Binder design against a PsbP C-terminal domain-containing protein

A phenylalanine on a loop marks the binding site of this target, a PsbP C-terminal domain-containing protein from Planctomycetota. The site also includes a glycine-rich loop, aromatic strand residues and a group of basic side chains. The structures here are all modeled, so read every effect on binding as a prediction rather than a measurement.

Target sequence: MPKPVTWVWTAPSMQFRALQYAVPALGVNSPAAELVFSVFPAGDGGPVDANLDRWSNQFRSGAAAAESKRSQATVNGMQVSRVESVGDYMGMGAAAPRPGYMQLGAIVQAPGRTVFMKVVGPQATVESNRAAFEAMIAGIH

The starting design is a helical minibinder of 77 residues: MSELERHVERVARAAREGRGEPAEALAALVDQVRRVAVTEAYLDQFQAFLLDREKFRKLPKPVRDAVFVVYLEYRDI

Modelled complex:
């Protein structure tokens, strides 16, 4: 699957991450985001909606849950489920929330496998890479 | 056997015997894991359980789903 030339491959940090990239901001001065690409055999990885919930629940807006946007579409004959969240990002085991963060997440149900993609980082960085993220989804087959 | 694996096996046994709803079993598993202090050694054992395709593959689907979602949350995947 082709990647944007600006994304820098990093060694996957744990068993189920197939690919990791450092994702630099485009056209703005902002720290890099991280994209994780994970692949599970069909039937593994848990239900799509539960994982979209899990991803969106990593974001807060102060004491309240952050708003998230979800959509579902068919791309190249495969069901693609998306979630987008902006706010205070608190990953499992983090010492403190990270304000001003954004996540684009997608789950693609491909033949015989399910592909998880997410990019998390400063909002400006993630926004500047939205088109590249979408192009990567369109390249899954 | 870790405390999580022991809980997962109890939930799986109940599911095979037709006791309880899969959604309730999922919620109980999630609650149990969130109460346990999570160390790297615990997560390594959890990962080994998930990769044991003979034991893991024999679990009822709702239990397998719950186990995956919890593990992915802890690993921020």
């Amino acid at each position: 699957m082709p990647k944007p030339v600006t994304w820098v491959w990093t060694a996957p940090s744990m068993q189920f991450r197939a690919l990791q990239y450092a994702v630099p901001a485009l056209g703005v001065n902002s720290p890099a985001a991280e994209l994780v690409f994970s692949v599970f055999p069909a039937g593994d990885g848990g239900p799509v909606d539960a994982n979209l919930d899990r991803w969106s629940n990593q974001f807060r807006s102060g004491a309240a849950a952050a708003e998230s946007k979800r959509s579902q579409a068919t791309v190249n004959g495969m069901q693609v489920s998306r979630v987008e969240s902006v706010g205070d990002y608190m990953g499992m085991g983090a010492a403190a929330p990270r304000p001003g963060y954004m996540q684009l997440g997608a789950i693609v149900q491909a033949p015989g496998r399910t592909v998880f993609m997410k990019v998390v980082g400063p909002q400006a960085t993630v926004e500047s890479n939205r088109a590249a993220f979408e192009a990567m989804i369109a390249g899954i087959h | 056997m870790s405390e999580l694996e022991r809980h997962v096996e109890r939930v799986a046994r109940a599911a095979r015997e037709g006791r309880g709803e899969p959604a309730e079993a999922l919620a109980a598993l999630v609650d149990q894991v969130r109460r346990v202090a999570v160390t790297e050694a615990y997560l390594d054992q959890f990962q080994a359980f998930l990769l044991d395709r003979e034991k893991f593959r024999k679990l009822p689907k709702p239990v397998r789903d719950a186990v995956f979602v919890v593990y992915l949350e802890y690993r921020d995947i």

At the start, the binder's third helix lies against target Gln15 and Phe16. Its fifth helix runs past target Phe16, Phe40 and the glycine-rich loop, and its tail, Asp76 and Ile77, reaches target Arg17, Arg54 and Lys118. Each mutant is made from and compared with the template, meaning the best design so far.

The first mutant combines Leu72Glu in the fifth helix with Ile77Glu in the tail, and predicted binding is much weaker. In the template, Leu72 rests on target Phe40 and Gly45, while Ile77 lies against target Met14 and Arg17 and hydrogen-bonds through its backbone to Arg54, Trp55 and Lys118. The mutant cannot be placed reliably on the target. Burying carboxylates where hydrocarbon used to fit is a plausible cost, even near basic residues.

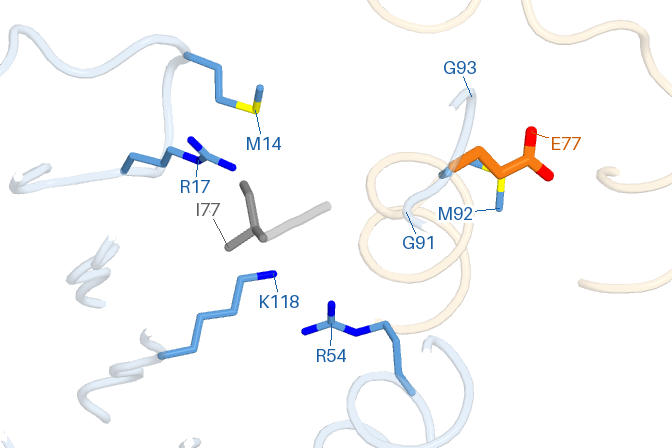
Ile77Glu is overlaid on the earlier design's pose, with the old side chain gray, the new one orange and target residues, including Met14, Arg17, Arg54 and Lys118, blue. The close-ups each come from a single predicted structure, whose polar contacts are dashed; a bond that most other predictions lack is treated as absent in the text.

Val69Lys in the fifth helix, together with Ile77Val, is predicted to impair binding severely. Binder Val69 only grazes target Gly46, Pro47, Ala50 and Arg54, and the mutant has no trustworthy bound structure. Lysine may be repelled by that arginine, or the shorter valine may fill the tail's place poorly.

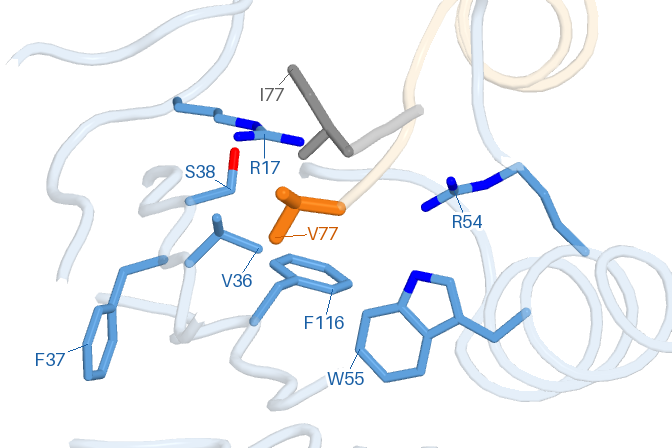
Ile77Val is shown with target residues including Arg17, Arg54, Trp55 and Phe116.

With Ala25Val in the second helix and Phe68Trp in the fifth, predicted affinity increases, and this mutant becomes the template. Tryptophan keeps the phenylalanine's contacts with target Phe16, Phe40, Asp44 and Gly45 and extends to Gly46. Glycines leave their backbone open to a broad, flat ring, which makes Trp68 the likelier contributor, as position 25 has no steady target contact. Binder Glu73 also gains a salt bridge to target Arg54 and a hydrogen bond to Gln58, while binder Asp76 loses its bond to that glutamine.

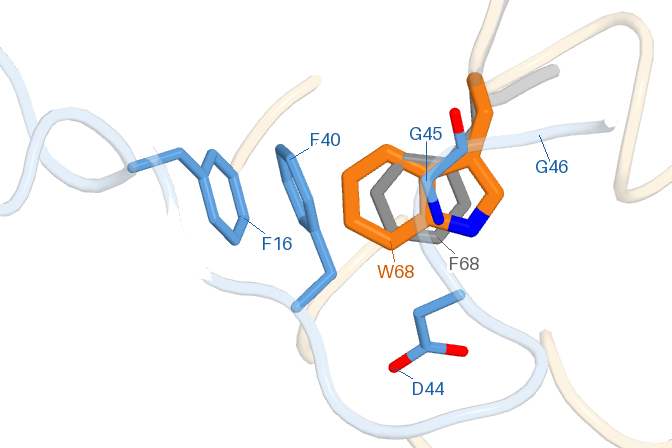
Phe68Trp is shown against target Phe16, Phe40, Asp44, Gly45 and Gly46.

Leu50Ile in the third helix and Glu73Arg in the fifth make predicted affinity fall, so neither is kept. Either side chain at position 50 touches target Phe16. Arg73, however, gives up the links to target Arg54 and Gln58 and only brushes Met92, and binder Leu72 comes away from target Phe40 and Gly45. Replacing a charge pair with like charges is the probable cause.

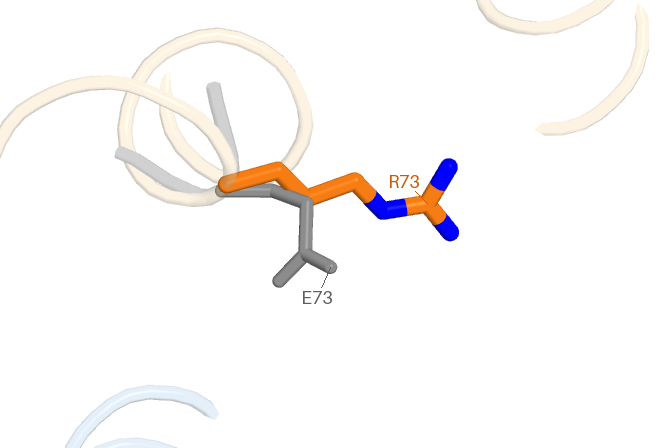
Glu73Arg is shown with the old binder laid onto the new pose and no target residue close enough to draw.

For Arg53Gln in the fourth helix, joined by Val69Ala and Leu72Arg, predicted binding is far weaker. The changes remove the binder arginine that pairs with target Asp44 and put a charge where Leu72 covers target Phe40. No dependable pose emerges, so the cause is uncertain, although it again seems that position 72 tolerates charge poorly.

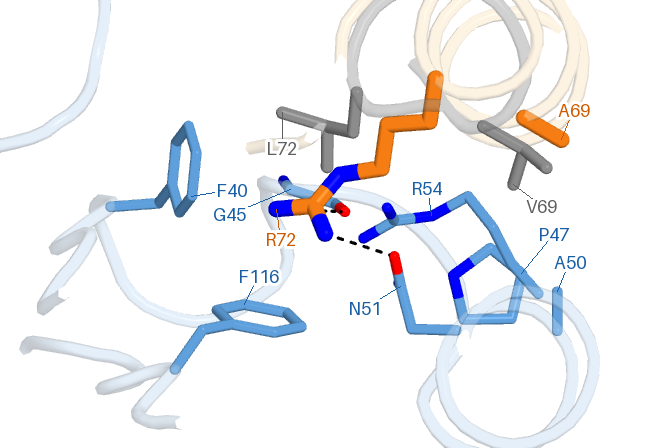
Leu72Arg and Val69Ala appear with target residues including Phe40, Gly45, Pro47 and Arg54.

Asp65Phe, Trp68Gln and Glu73Trp, all in the fifth helix, lower predicted affinity sharply. In the template, these positions meet target Pro47, the Phe16 and Phe40 surface, and Arg54, respectively. The mutant finds no convincing placement, which suggests that new rings on either side cannot make up for losing the central ring and the salt bridge.

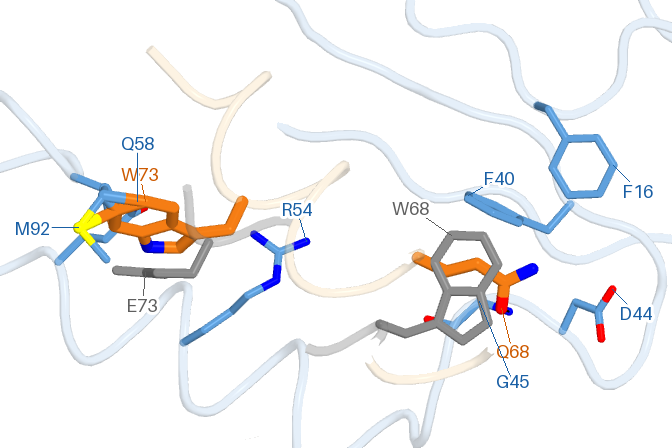
Trp68Gln and Glu73Trp appear with target residues including Phe16, Phe40, Arg54 and Gln58.

Leu51Gln in the third helix and Val67Ala in the fifth are predicted to improve binding, and both enter the template. Gln51 stays on target Phe16 but leaves Gln15, while position 67 has no lasting target contact. Binder Gln47 replaces Leu50 against target Phe16, and binder Leu72 now reaches target Phe116. The helices may settle more favorably, though neither change can be credited alone.

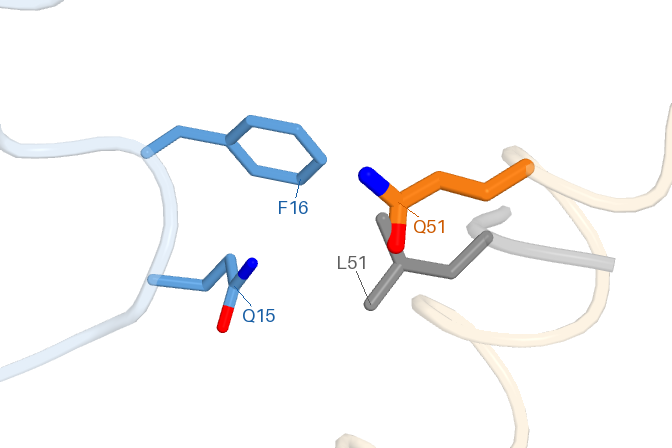
Leu51Gln is shown beside target Gln15 and Phe16.

When Arg53Val is paired with Tyr71Trp in the fifth helix, predicted affinity decreases. The larger ring touches target Phe16 as tyrosine does, without finding a new partner. Val53 loses the salt bridge to target Asp44, which binder Arg57 takes over. The substitute bridge or the bulkier ring may fit less well, but the contacts do not settle which.

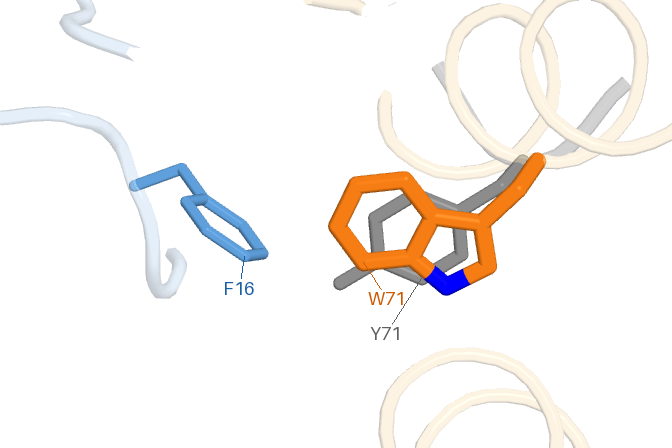
Tyr71Trp is shown beside target Phe16.

The next mutant carries Val36Ala and Ala37Glu in a binder loop and Lys58Arg in the fourth helix. Predicted binding is stronger, and all three pass into the template. None of these positions holds a steady contact with the target before or after, so the contacts do not explain the gain. An effect on the binder's own fold is possible.

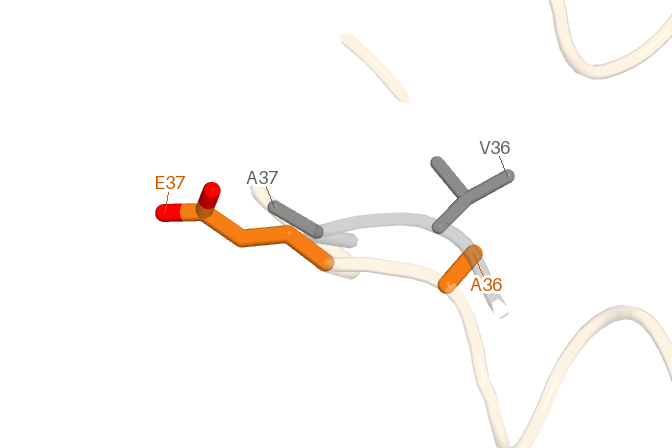
Val36Ala and Ala37Glu are shown with no target residue near enough to draw.

Gln47Ala in the third helix and Leu72Ala are predicted to impair binding. Position 47 shifts from target Phe16 to Gln15, and Ala72 touches target Arg54 in place of Phe40, Gly45 and Phe116. Both changes withdraw side chains from aromatic surface, and a methyl group is probably too small to cover what leucine does.

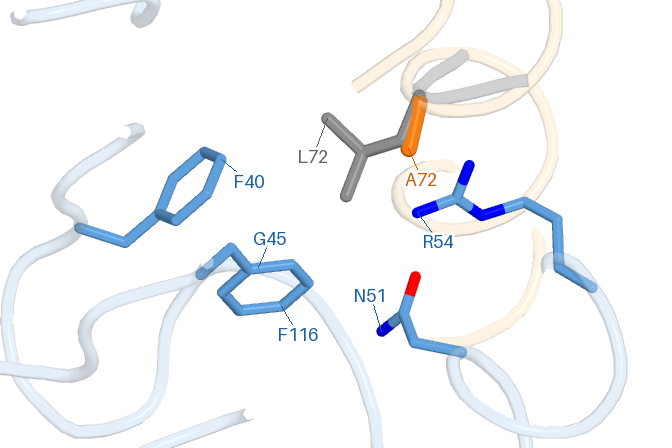
Leu72Ala appears with target Phe40, Gly45, Asn51, Arg54 and Phe116.

With Gln51Trp and the fifth-helix change Tyr74Ile, predicted affinity falls steeply. Trp51 keeps target Phe16 and adds Pro41, whereas Ile74 nearly loses the tyrosine's contact with target Met92. Methionine sits well against aromatic rings, so that loss may matter, but tryptophan could also be too bulky at position 51.

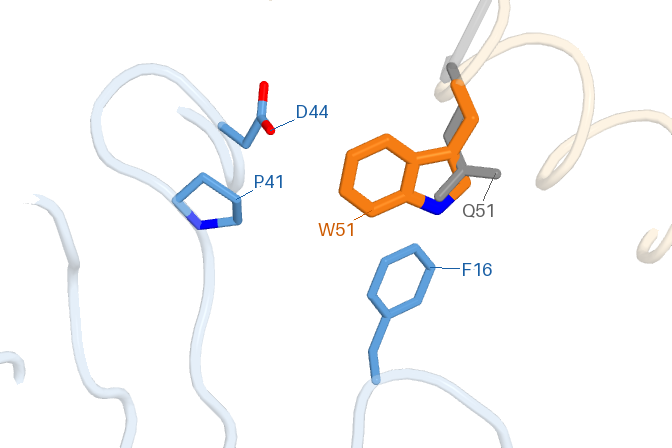
Gln51Trp is shown with target Phe16, Pro41 and Asp44.

Tyr71Leu and Asp76Glu give weaker predicted binding. Leu71 still touches target Phe16. In the template, Asp76 forms salt bridges with target Arg17 and Lys118 and a hydrogen bond with Tyr89, despite the like charge of target Glu34 nearby. Glu76 keeps the backbone hydrogen bonds but loses those side-chain links, lying against target Met14 and Met92 instead. One extra methylene apparently carries the carboxylate out of position.

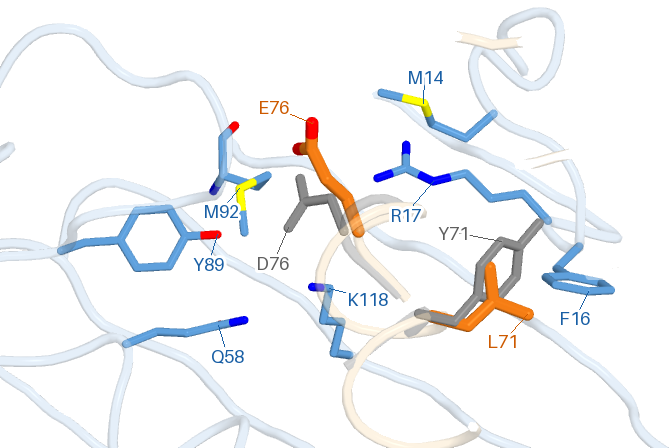
Asp76Glu and Tyr71Leu appear with target residues including Phe16, Arg17, Tyr89 and Lys118.

For Gln51Val, Glu73Asp and Arg75Leu, the last at the end of the fifth helix, predicted affinity decreases. Val51 loses hold of target Phe16. Asp73 still hydrogen-bonds to target Gln58 and adds a bond to the Met92 backbone, but lacks the salt bridge to Arg54, which also loses its bond to binder Ile77. Closer contact between Leu75 and target Met14 and Arg17 seems not to compensate.

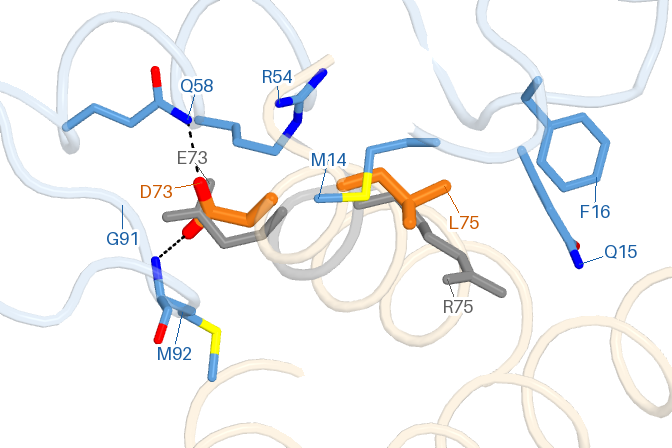
Glu73Asp and Arg75Leu appear with target residues including Met14, Arg54, Gln58 and Met92.

Ala28Leu and Gln32Glu in the second helix leave predicted binding essentially unchanged, and the template stays. Neither position engages the target in either design, which fits a neutral result.

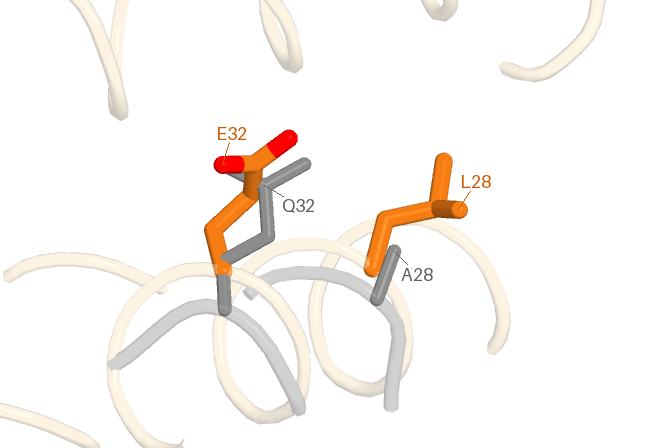
Ala28Leu and Gln32Glu are shown with no target residue in drawing range.

Arg75Trp with Ile77Leu is predicted to impair binding greatly. Trp75 settles on target Met14, while Leu77 trades target Phe40 for Phe16 and loses the backbone hydrogen bond to Arg54. Binder Glu73 also parts from target Arg54, Gln58 and Met92. Altered branching at the terminus, the large ring nearby, or both may displace the polar network.

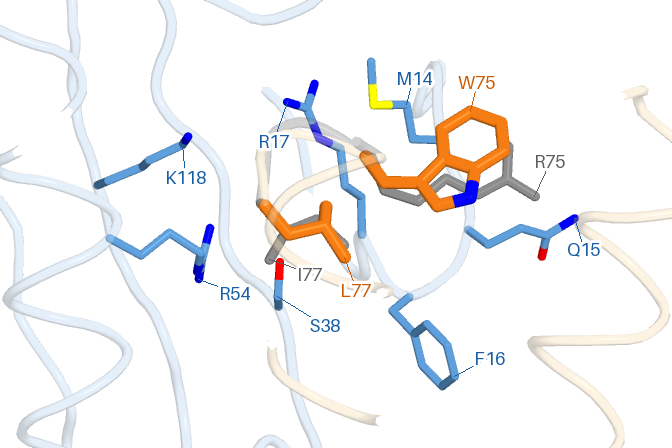
Ile77Leu and Arg75Trp appear with target residues including Met14, Phe16, Arg17 and Arg54.

When Asp65Arg accompanies Glu73Arg, predicted binding is much weaker. Position 65 remains against target Pro47. Arg73 retains only target Met92, losing Arg54 and Gln58, and the backbone of binder Ile77 again lets go of target Arg54. As with the earlier arginine here, positive charge appears ill suited to this basic part of the site.

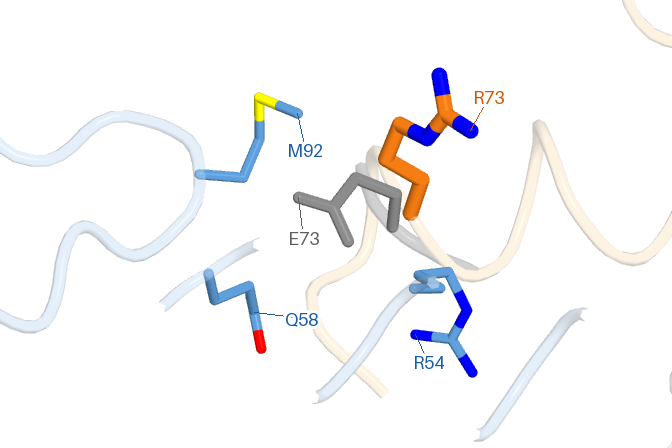
Glu73Arg is shown with target Arg54, Gln58 and Met92.

Asp65Arg returns with Arg75Val, and predicted affinity falls. Arg65 still meets target Pro47, Val75 rests on target Met14, and binder Ile77 adds target Ser38 and Phe116, so the contacts offer no clear reason. The drop is smaller than in the preceding mutant, which shares Asp65Arg, suggesting that Glu73Arg costs more than Arg75Val.

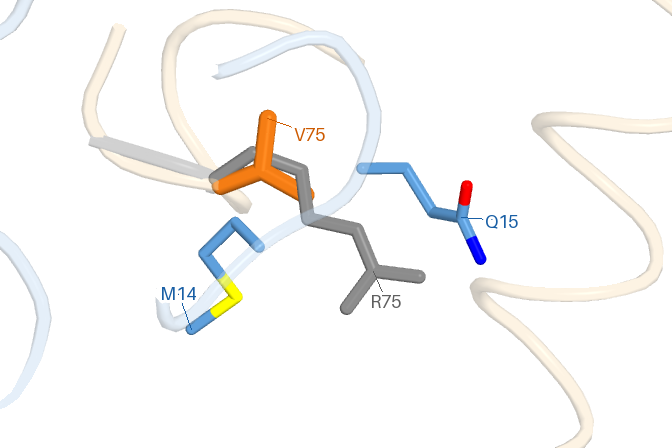
Arg75Val is shown beside target Met14 and Gln15.

With Trp68His and Asp76Tyr, predicted affinity decreases greatly. His68 stays by target Asp44 and hydrogen-bonds to the Gly45 backbone, but no longer reaches Phe16, Phe40 or Gly46. Tyr76 abandons target Arg17, Tyr89 and Lys118 for Gly91 and Met92. Losing aromatic packing and a charged anchor together probably accounts for the size of the effect.

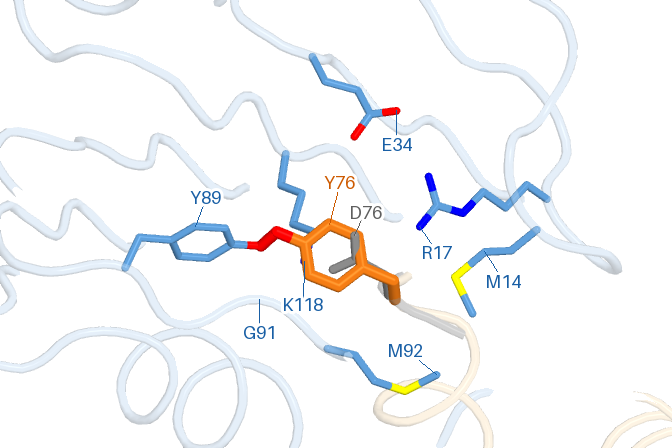
Asp76Tyr appears with target residues including Arg17, Tyr89, Gly91, Met92 and Lys118.

The best design overall is the template carrying Ala25Val, Val36Ala, Ala37Glu, Leu51Gln, Lys58Arg, Val67Ala and Phe68Trp. Its predicted binding is far stronger than that of the start, and its interface is modeled with confidence.

Final sequence: MSELERHVERVARAAREGRGEPAEVLAALVDQVRRAEVTEAYLDQFQAFLQDREKFRRLPKPVRDAAWVVYLEYRDI

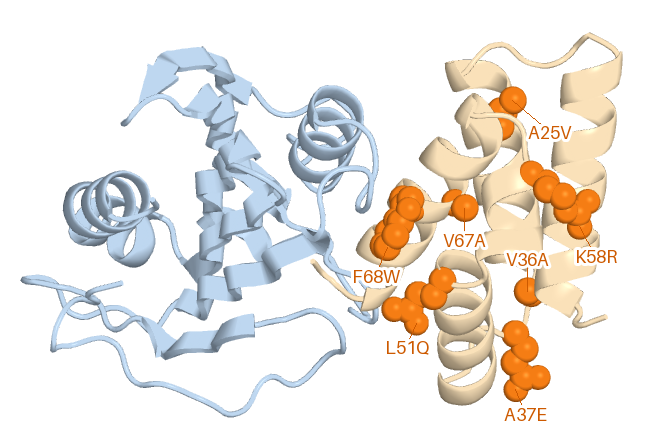
The whole final complex is shown with the target pale blue, the binder pale orange and the side chains that differ from the start as orange spheres.

The predictions favor a binder whose fifth helix and tail carry the interface, although every mutant combines changes and the preferences at single positions are therefore inferred. On the nonpolar side, they favor tryptophan at binder position 68 to span target Phe16, Phe40 and the glycine-rich loop, and leucine at 72 to cover target Phe40 and Phe116. Binder Gln47, Gln51 and Tyr71 surround target Phe16, and binder Tyr74 lays a ring against target Met92.

On the polar side, length appears to matter along with charge. The favored arrangement has binder Glu73 reaching target Arg54 and Gln58, the shorter binder Asp76 engaging target Arg17, Tyr89 and Lys118, and a terminal Ile77 presenting its backbone to target Arg54 and Trp55. The predictions argue against charged or very small residues at binder position 72, smaller polar residues at 68, arginine at 65 or 73, and even conservative replacements at 73, 76 and 77. Extra packing at the edge of the site is not expected to repay the loss of these interactions.